Nanobody substitutions against SecB

The target is the protein-export chaperone SecB from Dysosmobacter: MNMENNCILKLNHLLFDEITFNRVNFKSKNDLQVEFGFAFNKRENGEFVSSIRIIGTKKDEYNFVVRASGYFQISEAVEDSDILIQQNAIAIVFPYIRSQISLLTAQPEVDPVILPPMNIAQMVKESIENQHKTESSTTN

The starting nanobody, numbered sequentially rather than by an antibody scheme, is: QVQLVESGGGLVRTGGSLRLSCAASGSNSKISMMKWYRQAPGLQREWIATILRNGSEQYASSVEGRFTGSRENEETVYLYLNNLEPEDTAVYYCEVSLLYDVENYWGQGTQVTVSS

Structure prediction before any mutation:
């Protein structure tokens, strides 16, 4: 699995950019639906920002949004800025969001939400593919 | 690059109706959450409605019962404004969250004017 050991990512800052919870009605028996979004913004000198946004919706009961950004530094000796680095960065940020969602749903008249372990590598890959789905195959 | 186009604003008499639309276009234009806001001259922007991908809807008390959201497809959401009053005069904005994206996108706004 780990083709490149010792890829060094240093998390300098973790910010929650958005935390919202909106209750619209009493407890329902509808299922919780969760939608994920990811973004990666390269900066200079091996810096980049990796962000996750999760929207949770339980129809007729509540919705929430949690968005977090991790500010990372990569060793200058590592020039690989590909999908592997992005996947590792998201895997570092994700547990913070999982904890925040558990806190948001640890309240009266709400069934607590604990997100299961997830295949971060696959989720990031799918997110990138869906973001490029509507582009034509005109790349050189 | 995602672009939003609001439309459907205009001048109507008290008691009239309008249909606003917000459409996303671009490489990733599938809407996960749509929020509507309005801003009357000299006032702060006010949230009025949220329409979610799964059909959930939420409205501010000031418009509940009069305004109804409707999802036309994955890229377009409507807001039906009924029984309009002069205090509904404002620029109406949509804000979208797209599927698989972390950014929120805003439209330029569409003017609604309600006359007596």
């Amino acid at each position: 699995m780990n083709m490149e050991n010792n890829c060094i990512l240093k998390l300098n800052h973790l910010l929650f950019d958005e935390i919202t919870f909106n209750r619209v009605n009493f407890k329902s028996k509808n299922d919780l639906q969760v939608e994920f979004g990811f973004a990666f913004n390269k900066r200079e000198n091996g810096e980049f920002v990796s962000s996750i946004r999760i929207i949770g919706t339980k129809k007729d009961e509540y919705n929430f949004v949690v968005r977090a950004s991790g500010y990372f530094q990569i060793s200058e000796a590592v020039e690989d800025s590909d999908i592997l680095i992005q996947q590792n960065a998201i895997a570092i940020v994700f547990p913070y969001i999982r904890s925040q969602i558990s806190l948001l749903t640890a309240q009266p008249e709400v069934d607590p939400v604990i997100l299961p372990p997830m295949n971060i590598a696959q989720m990031v890959k799918e997110s990138i593919e869906n973001q490029h789905k509507t582009e034509s195959s005109t790349t050189n | 690059q995602v672009q939003l186009v609001e439309s459907g604003g205009g001048l109507v008499r008290t008691g009239g109706s309008l249909r606003l639309s917000c459409a996303a276009s671009g490489s990733n234009s599938k809407i996960s959450m749509m929020k509507w806001y309005r801003q009357a001259p000299g006032l702060q922007r006010e949230w009025i409605a949220t329409i979610l991908r799964n059909g959930s809807e939420q409205y501010a008390s000031s418009v509940e019962g009069r305004f109804t959201g409707s999802r036309e497809n994955e890229e377009t959401v409507y807001l039906y404004l009924n029984n309009l009053e002069p205090e509904d005069t404002a620029v109406y904005y949509c804000e979208v969250s797209l599927l698989y994206d972390v950014e929120n996108y805003w439209g330029q706004g569409t003017q609604v004017t309600v006359s007596s």

All structures and binding effects here are model predictions, and experiments might show otherwise.

1. The first mutant is N104R. The binder's Asn104, in CDR3, only grazes the target's Glu18, Arg53 and Arg67. The prediction for N104R: a worse binder than the starting design, which remains the incumbent. No reliable pose emerges, but a positive charge beside two target arginines is plausibly repelled.

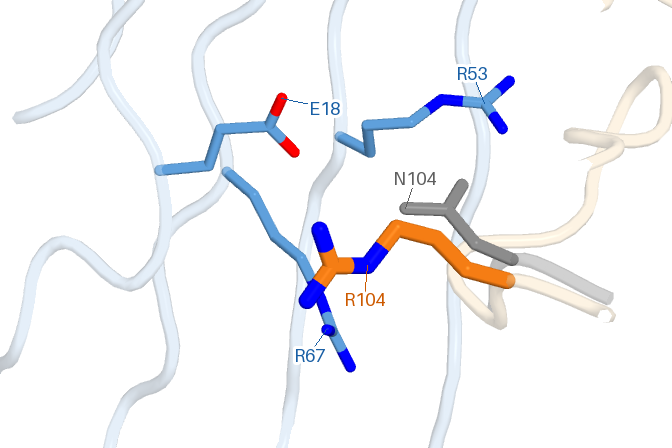
N104R near target Glu18, Arg53 and Arg67, with the old side chain gray, the new one orange and target residues blue. Throughout, dashed lines are the polar contacts of just the one model drawn; some don't hold up in repeat predictions, and the text doesn't count them.

2. S32N changes a CDR1 serine that hydrogen-bonds to the target's Glu35. One would expect this mutant to bind more weakly than the incumbent, so Ser32 stays. Its placement is uncertain; the larger amide may fit poorly where a small side chain sat.

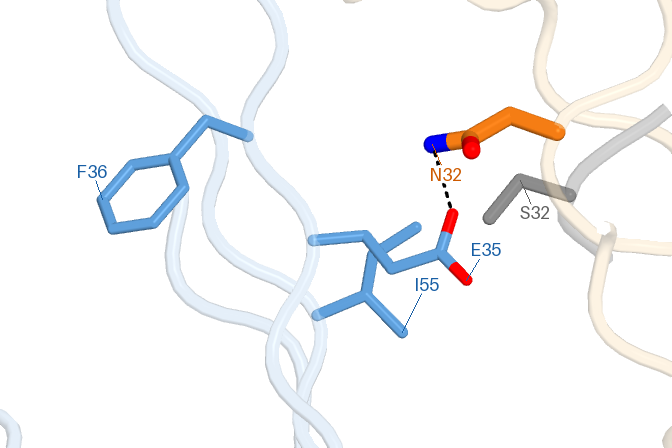
S32N with target Glu35, Phe36 and Ile55.

3. K35R replaces a binder lysine at the edge of contact with the target's Glu18. My read on the K35R prediction: probably a loss in affinity, so Lys35 stays. The charge is conserved, and with no dependable pose, the contacts offer no explanation.

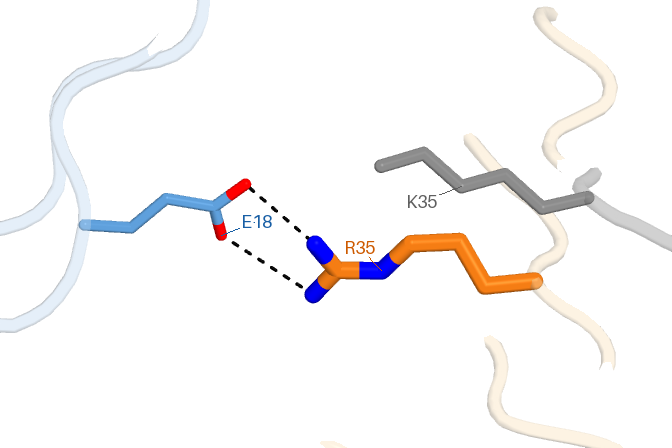
K35R beside target Glu18.

4. V102I alters a CDR3 valine lying against target residues Gly37 to Ala39 and Ser51 to Arg53. In simulations of the complex, the mutant is predicted to bind less favorably than the incumbent and is discarded. It cannot be placed with confidence. Isoleucine's branched shape may sit awkwardly against these strands.

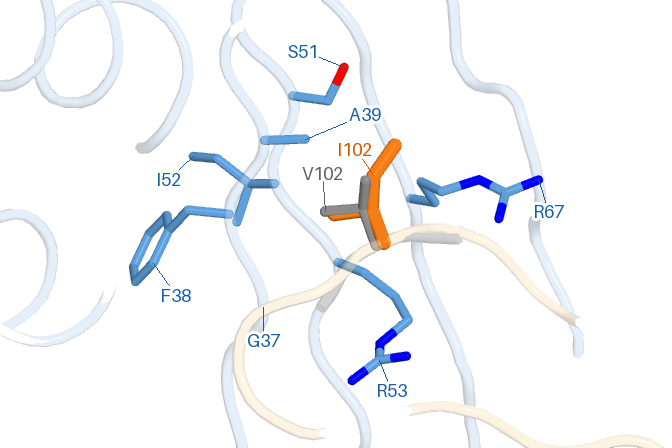
V102I with target Gly37 to Ala39, Ser51 to Arg53, and Arg67.

5. N104H returns to the binder asparagine that skirts the target's Glu18, Arg53 and Arg67. The mutant is one to drop, as it is predicted to bind worse. The pose is again unsettled. Like arginine, histidine is bulkier than asparagine and may be a poor neighbor for the target's arginines.

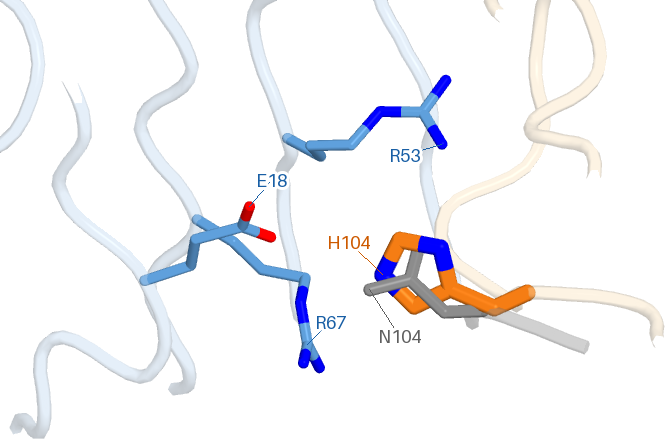
N104H near target Glu18, Arg53 and Arg67.

6. L99D replaces a CDR3 leucine resting on the target's Glu35. The computed result for L99D: a worse binder, so Leu99 stays. There is no trustworthy pose to inspect, but aspartate would shorten the side chain and bring like charges together.

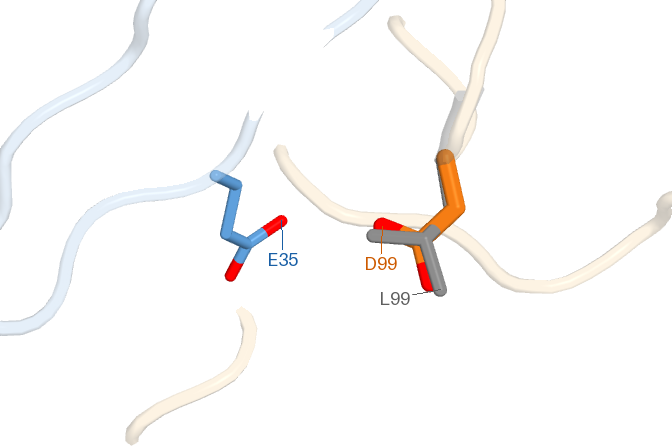
L99D beside target Glu35.

7. L52F changes a CDR2 leucine that leans on the target's Thr57 and Asn63. One would expect this mutant to bind more tightly, and it becomes the incumbent. Phe52 keeps both contacts and reaches the target's Ile55, probably covering more nonpolar surface. Elsewhere, the binder's Arg53 meets target Glu35, its Gln58 hydrogen-bonds to target Asn63, and its Tyr100 pairs backbones with target Phe38.

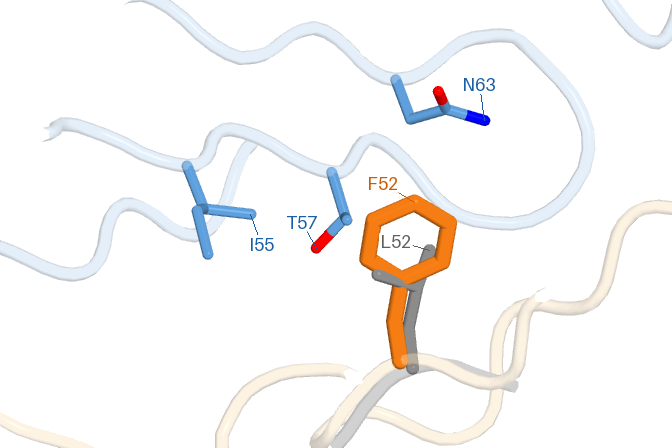
L52F with target Ile55, Thr57 and Asn63.

8. V102Y revisits the binder valine that lies across the target's Gly37 to Ala39 and Ser51 to Arg53. My read on this prediction: probably a gain in affinity, so Tyr102 joins Phe52 in the incumbent. The tyrosine retains most of the packing, hydrogen-bonds to target Asp17, pairs backbones with Phe38, and adds packing and a backbone hydrogen bond at Arg67. The binder's Asn104 also bonds to Arg67, while its Ser97 loses a bond to target Arg53. A flat ring with a polar tip seems to supply what isoleucine's extra bulk could not.

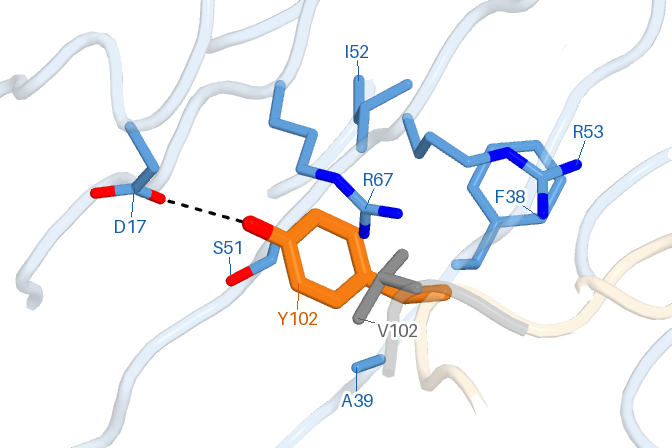
V102Y with target Asp17, Phe38, Ala39, Ser51 to Arg53, and Arg67.

9. M33L replaces a CDR1 methionine nestled against the target's Ile55 and Val65. In simulations, the mutant is predicted to bind less favorably than the incumbent, which keeps Met33. Leucine holds Ile55 but loses Val65, although the binder's Asn54 gains contact with target Thr57. Methionine's longer, flexible chain probably spans the hydrophobic pair better.

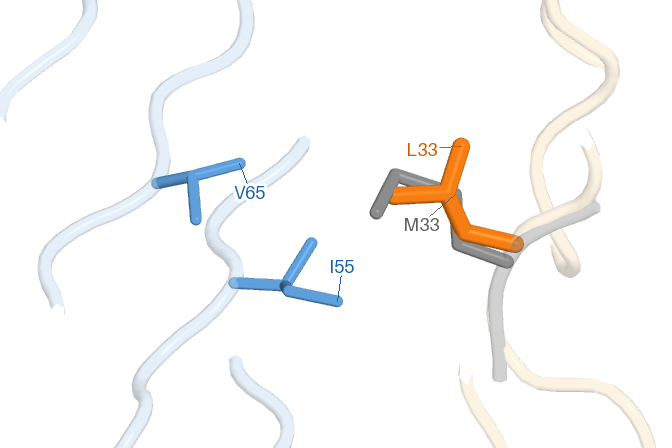
M33L with target Ile55 and Val65.

10. L98Q changes a CDR3 leucine that, in the incumbent, only brushes the target's Arg53. This mutant is dropped, with far worse predicted binding. No convincing pose results, and so faint a contact cannot explain the loss. Leucine may instead support the loop's own shape.

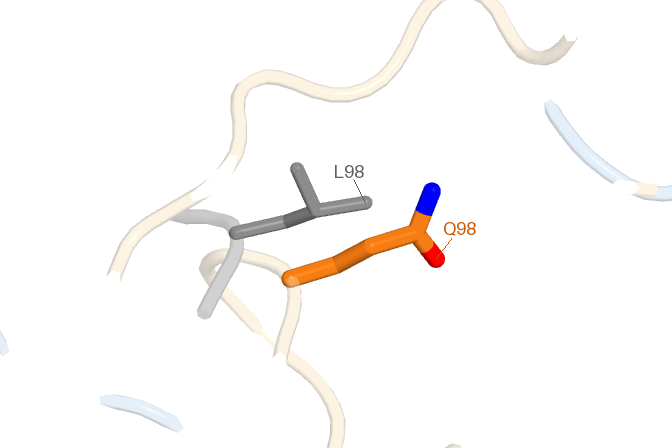
L98Q, with no target residue close enough to be drawn.

11. S27L replaces a CDR1 serine that makes a backbone hydrogen bond with Thr134, in a target helix. The forecast for S27L: a much worse binder, so Ser27 stays. The mutant has no secure pose. A bulky, nonpolar side chain might crowd this polar stretch or distort CDR1.

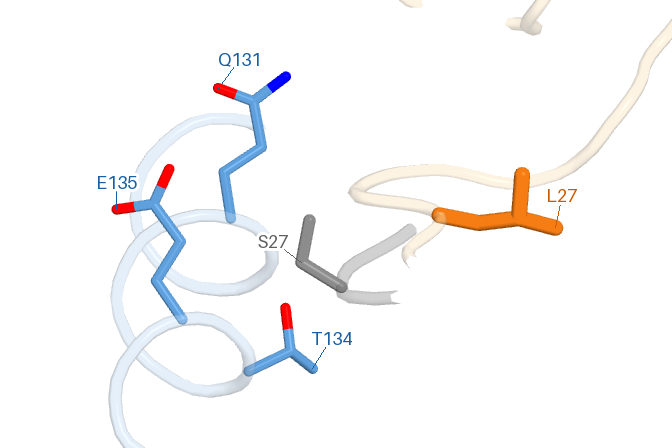
S27L laid onto the earlier design's pose, with target Gln131, Thr134 and Glu135.

12. F52L+Q58N alters two CDR2 residues: Phe52 covers the target's Ile55, Thr57 and Asn63, and Gln58 hydrogen-bonds to Asn63. One would expect the pair to bind more weakly, so the incumbent stands. Leu52 gives up Ile55, Asn58 trades the hydrogen bond for contact with target Val24, and the binder's Asn54 loses a bond to Thr57. Mutant 7 suggests that removing phenylalanine is costly; the effect of Q58N alone is unknown.

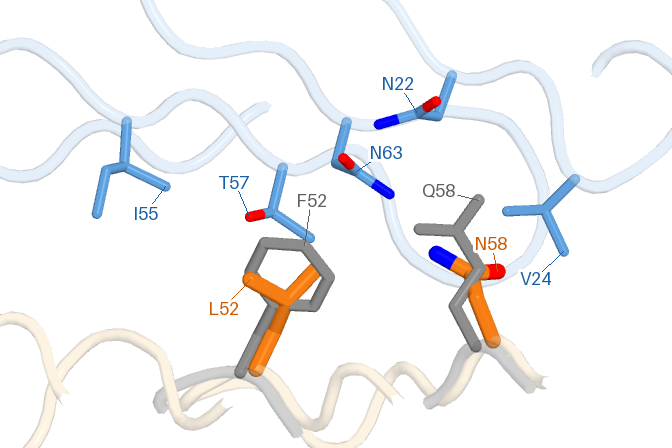
F52L+Q58N with target Asn22, Val24, Ile55, Thr57 and Asn63.

13. F52W enlarges the binder ring that sits on the target's Ile55, Thr57 and Asn63. My read on the modelled F52W: probably a loss in affinity, so Phe52 stays. Tryptophan touches Thr57 and Asn63 but, like leucine, misses Ile55. Reaching that residue appears to matter more than size.

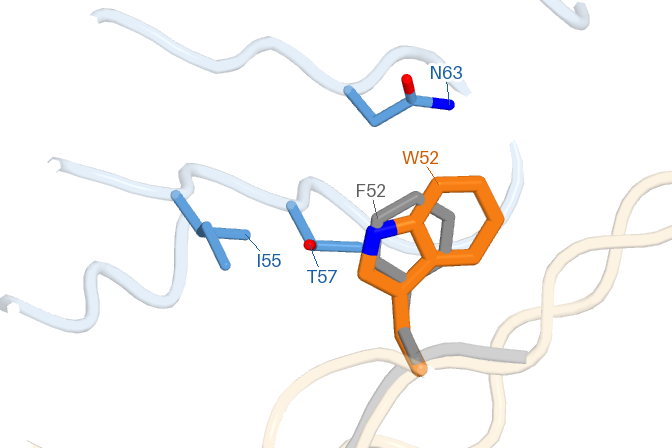
F52W with target Ile55, Thr57 and Asn63.

14. D101Y replaces a CDR3 aspartate linked to the target's Arg53 by a backbone hydrogen bond. In simulations, the mutant is predicted to bind far less favorably than the incumbent and is set aside. No credible pose is found. A backbone bond need not depend on the side chain, so aspartate's size or charge may help hold the loop in place.

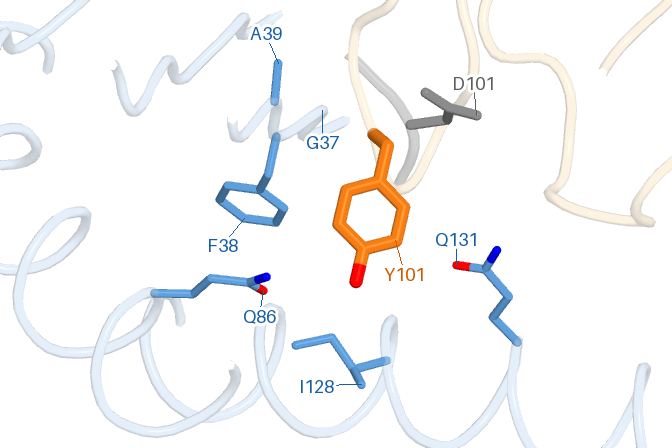
D101Y with target Gly37 to Ala39, Gln86, Ile128 and Gln131.

15. Y102V+N104D changes the binder tyrosine that bridges the target's Asp17, Phe38 and Arg67, along with the asparagine bonded to Arg67. The pair is one to drop, with weaker binding predicted. Asp104 forms salt bridges with target Arg53 and Arg67, and the binder's Ser97 regains its bond to Arg53. However, Val102 loses the Asp17 bond and Arg67 packing, and neither it nor the binder's Tyr100 pairs backbones with Phe38. Given mutant 8, losing tyrosine probably outweighs any benefit from the charge, though N104D is not tested alone.

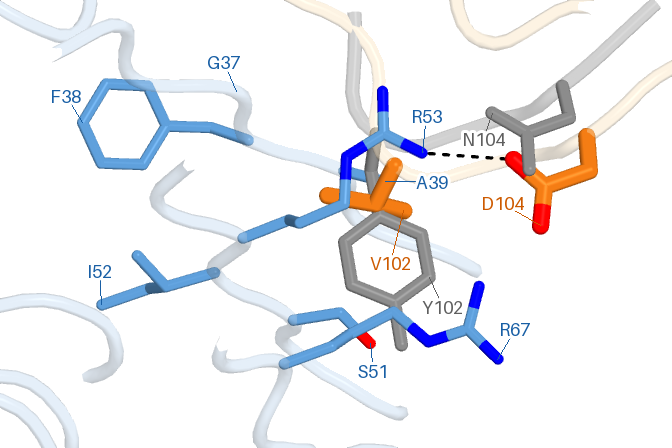
Y102V+N104D with target Gly37 to Ala39, Ser51 to Arg53, and Arg67.

16. D101I+E103P replaces two acidic CDR3 residues: Asp101, with its backbone bond to the target's Arg53, and Glu103, which just reaches target Ala39 and Asn41. The prediction for the pair: a far worse binder, leaving the incumbent unchanged. The pose is unresolved, and either substitution could be responsible. Losing Asp101 echoes mutant 14, while proline could strain the loop's backbone.

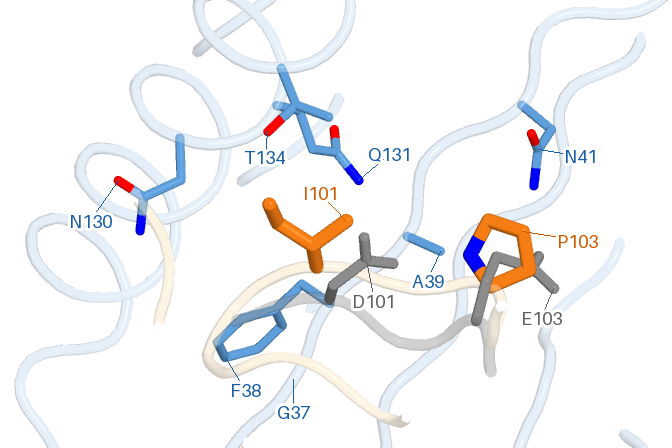
D101I+E103P with target Gly37 to Ala39, Asn41, Asn130, Gln131 and Thr134.

17. S32A+L99R changes two binder residues facing the target's Glu35: Ser32 hydrogen-bonds to it and Leu99 lies against it. One would expect this mutant to bind more tightly, and it becomes the incumbent. Both new side chains press against Glu35, and Arg99 adds a salt bridge, while the binder's Arg53 loses its packing there. Charge complementarity would fit the opposite result for L99D, and alanine is small where asparagine was not. Neither substitution is isolated, so the credit belongs to the pair.

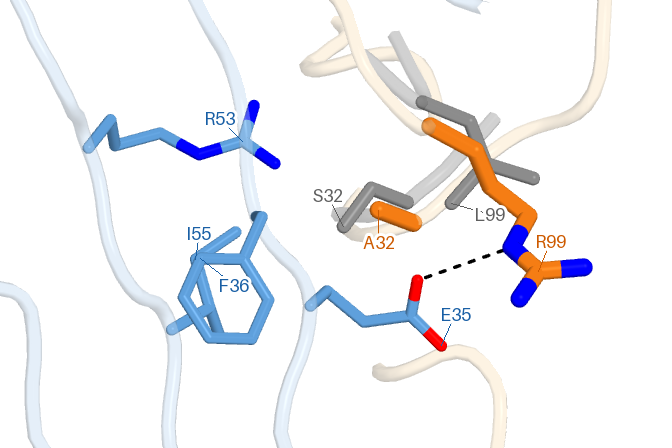
S32A+L99R with target Glu35, Phe36, Arg53 and Ile55.

The best design carries S32A+L52F+L99R+V102Y and is predicted to bind far better than the start, with a confidently modelled interface: QVQLVESGGGLVRTGGSLRLSCAASGSNSKIAMMKWYRQAPGLQREWIATIFRNGSEQYASSVEGRFTGSRENEETVYLYLNNLEPEDTAVYYCEVSLRYDYENYWGQGTQVTVSS

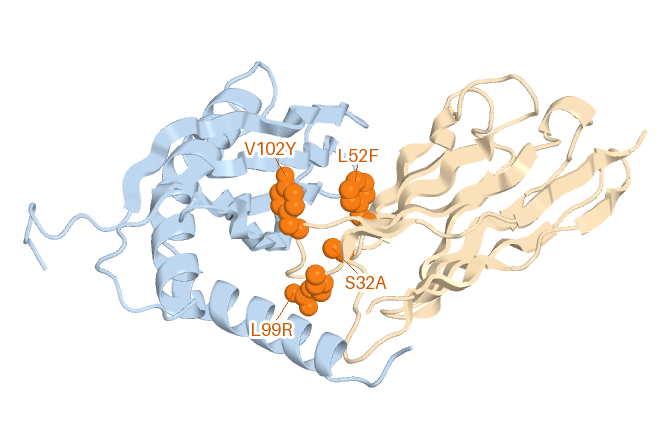
The whole final complex, with the target pale blue, the binder pale orange and side chains that differ from the start as orange spheres.

The predictions favor a binder whose CDR3 pairs with the target's strand at Phe36 and Phe38, through the backbones of Tyr100 and Tyr102. Position 102 does best with tyrosine, whose ring and hydroxyl reach target Arg67 and Asp17. The binder's Leu98 and Asp101, both making backbone bonds with target Arg53, are worth preserving.

On the target's hydrophobic Ile55 and Val65, the predictions favor methionine at binder position 33, with phenylalanine at 52 also reaching Ile55 and Gln58 bonding to nearby Asn63. Around the target's acidic Glu35, they favor a small residue at 32 together with arginine at 99; the binder's Arg53 also forms a salt bridge there in the final model.

They argue against an acid at binder position 99, arginine or histidine at 104, and leucine at 27. Even conservative substitutions such as K35R, V102I and M33L are predicted to weaken binding, so chemical similarity alone is a poor guide on this surface.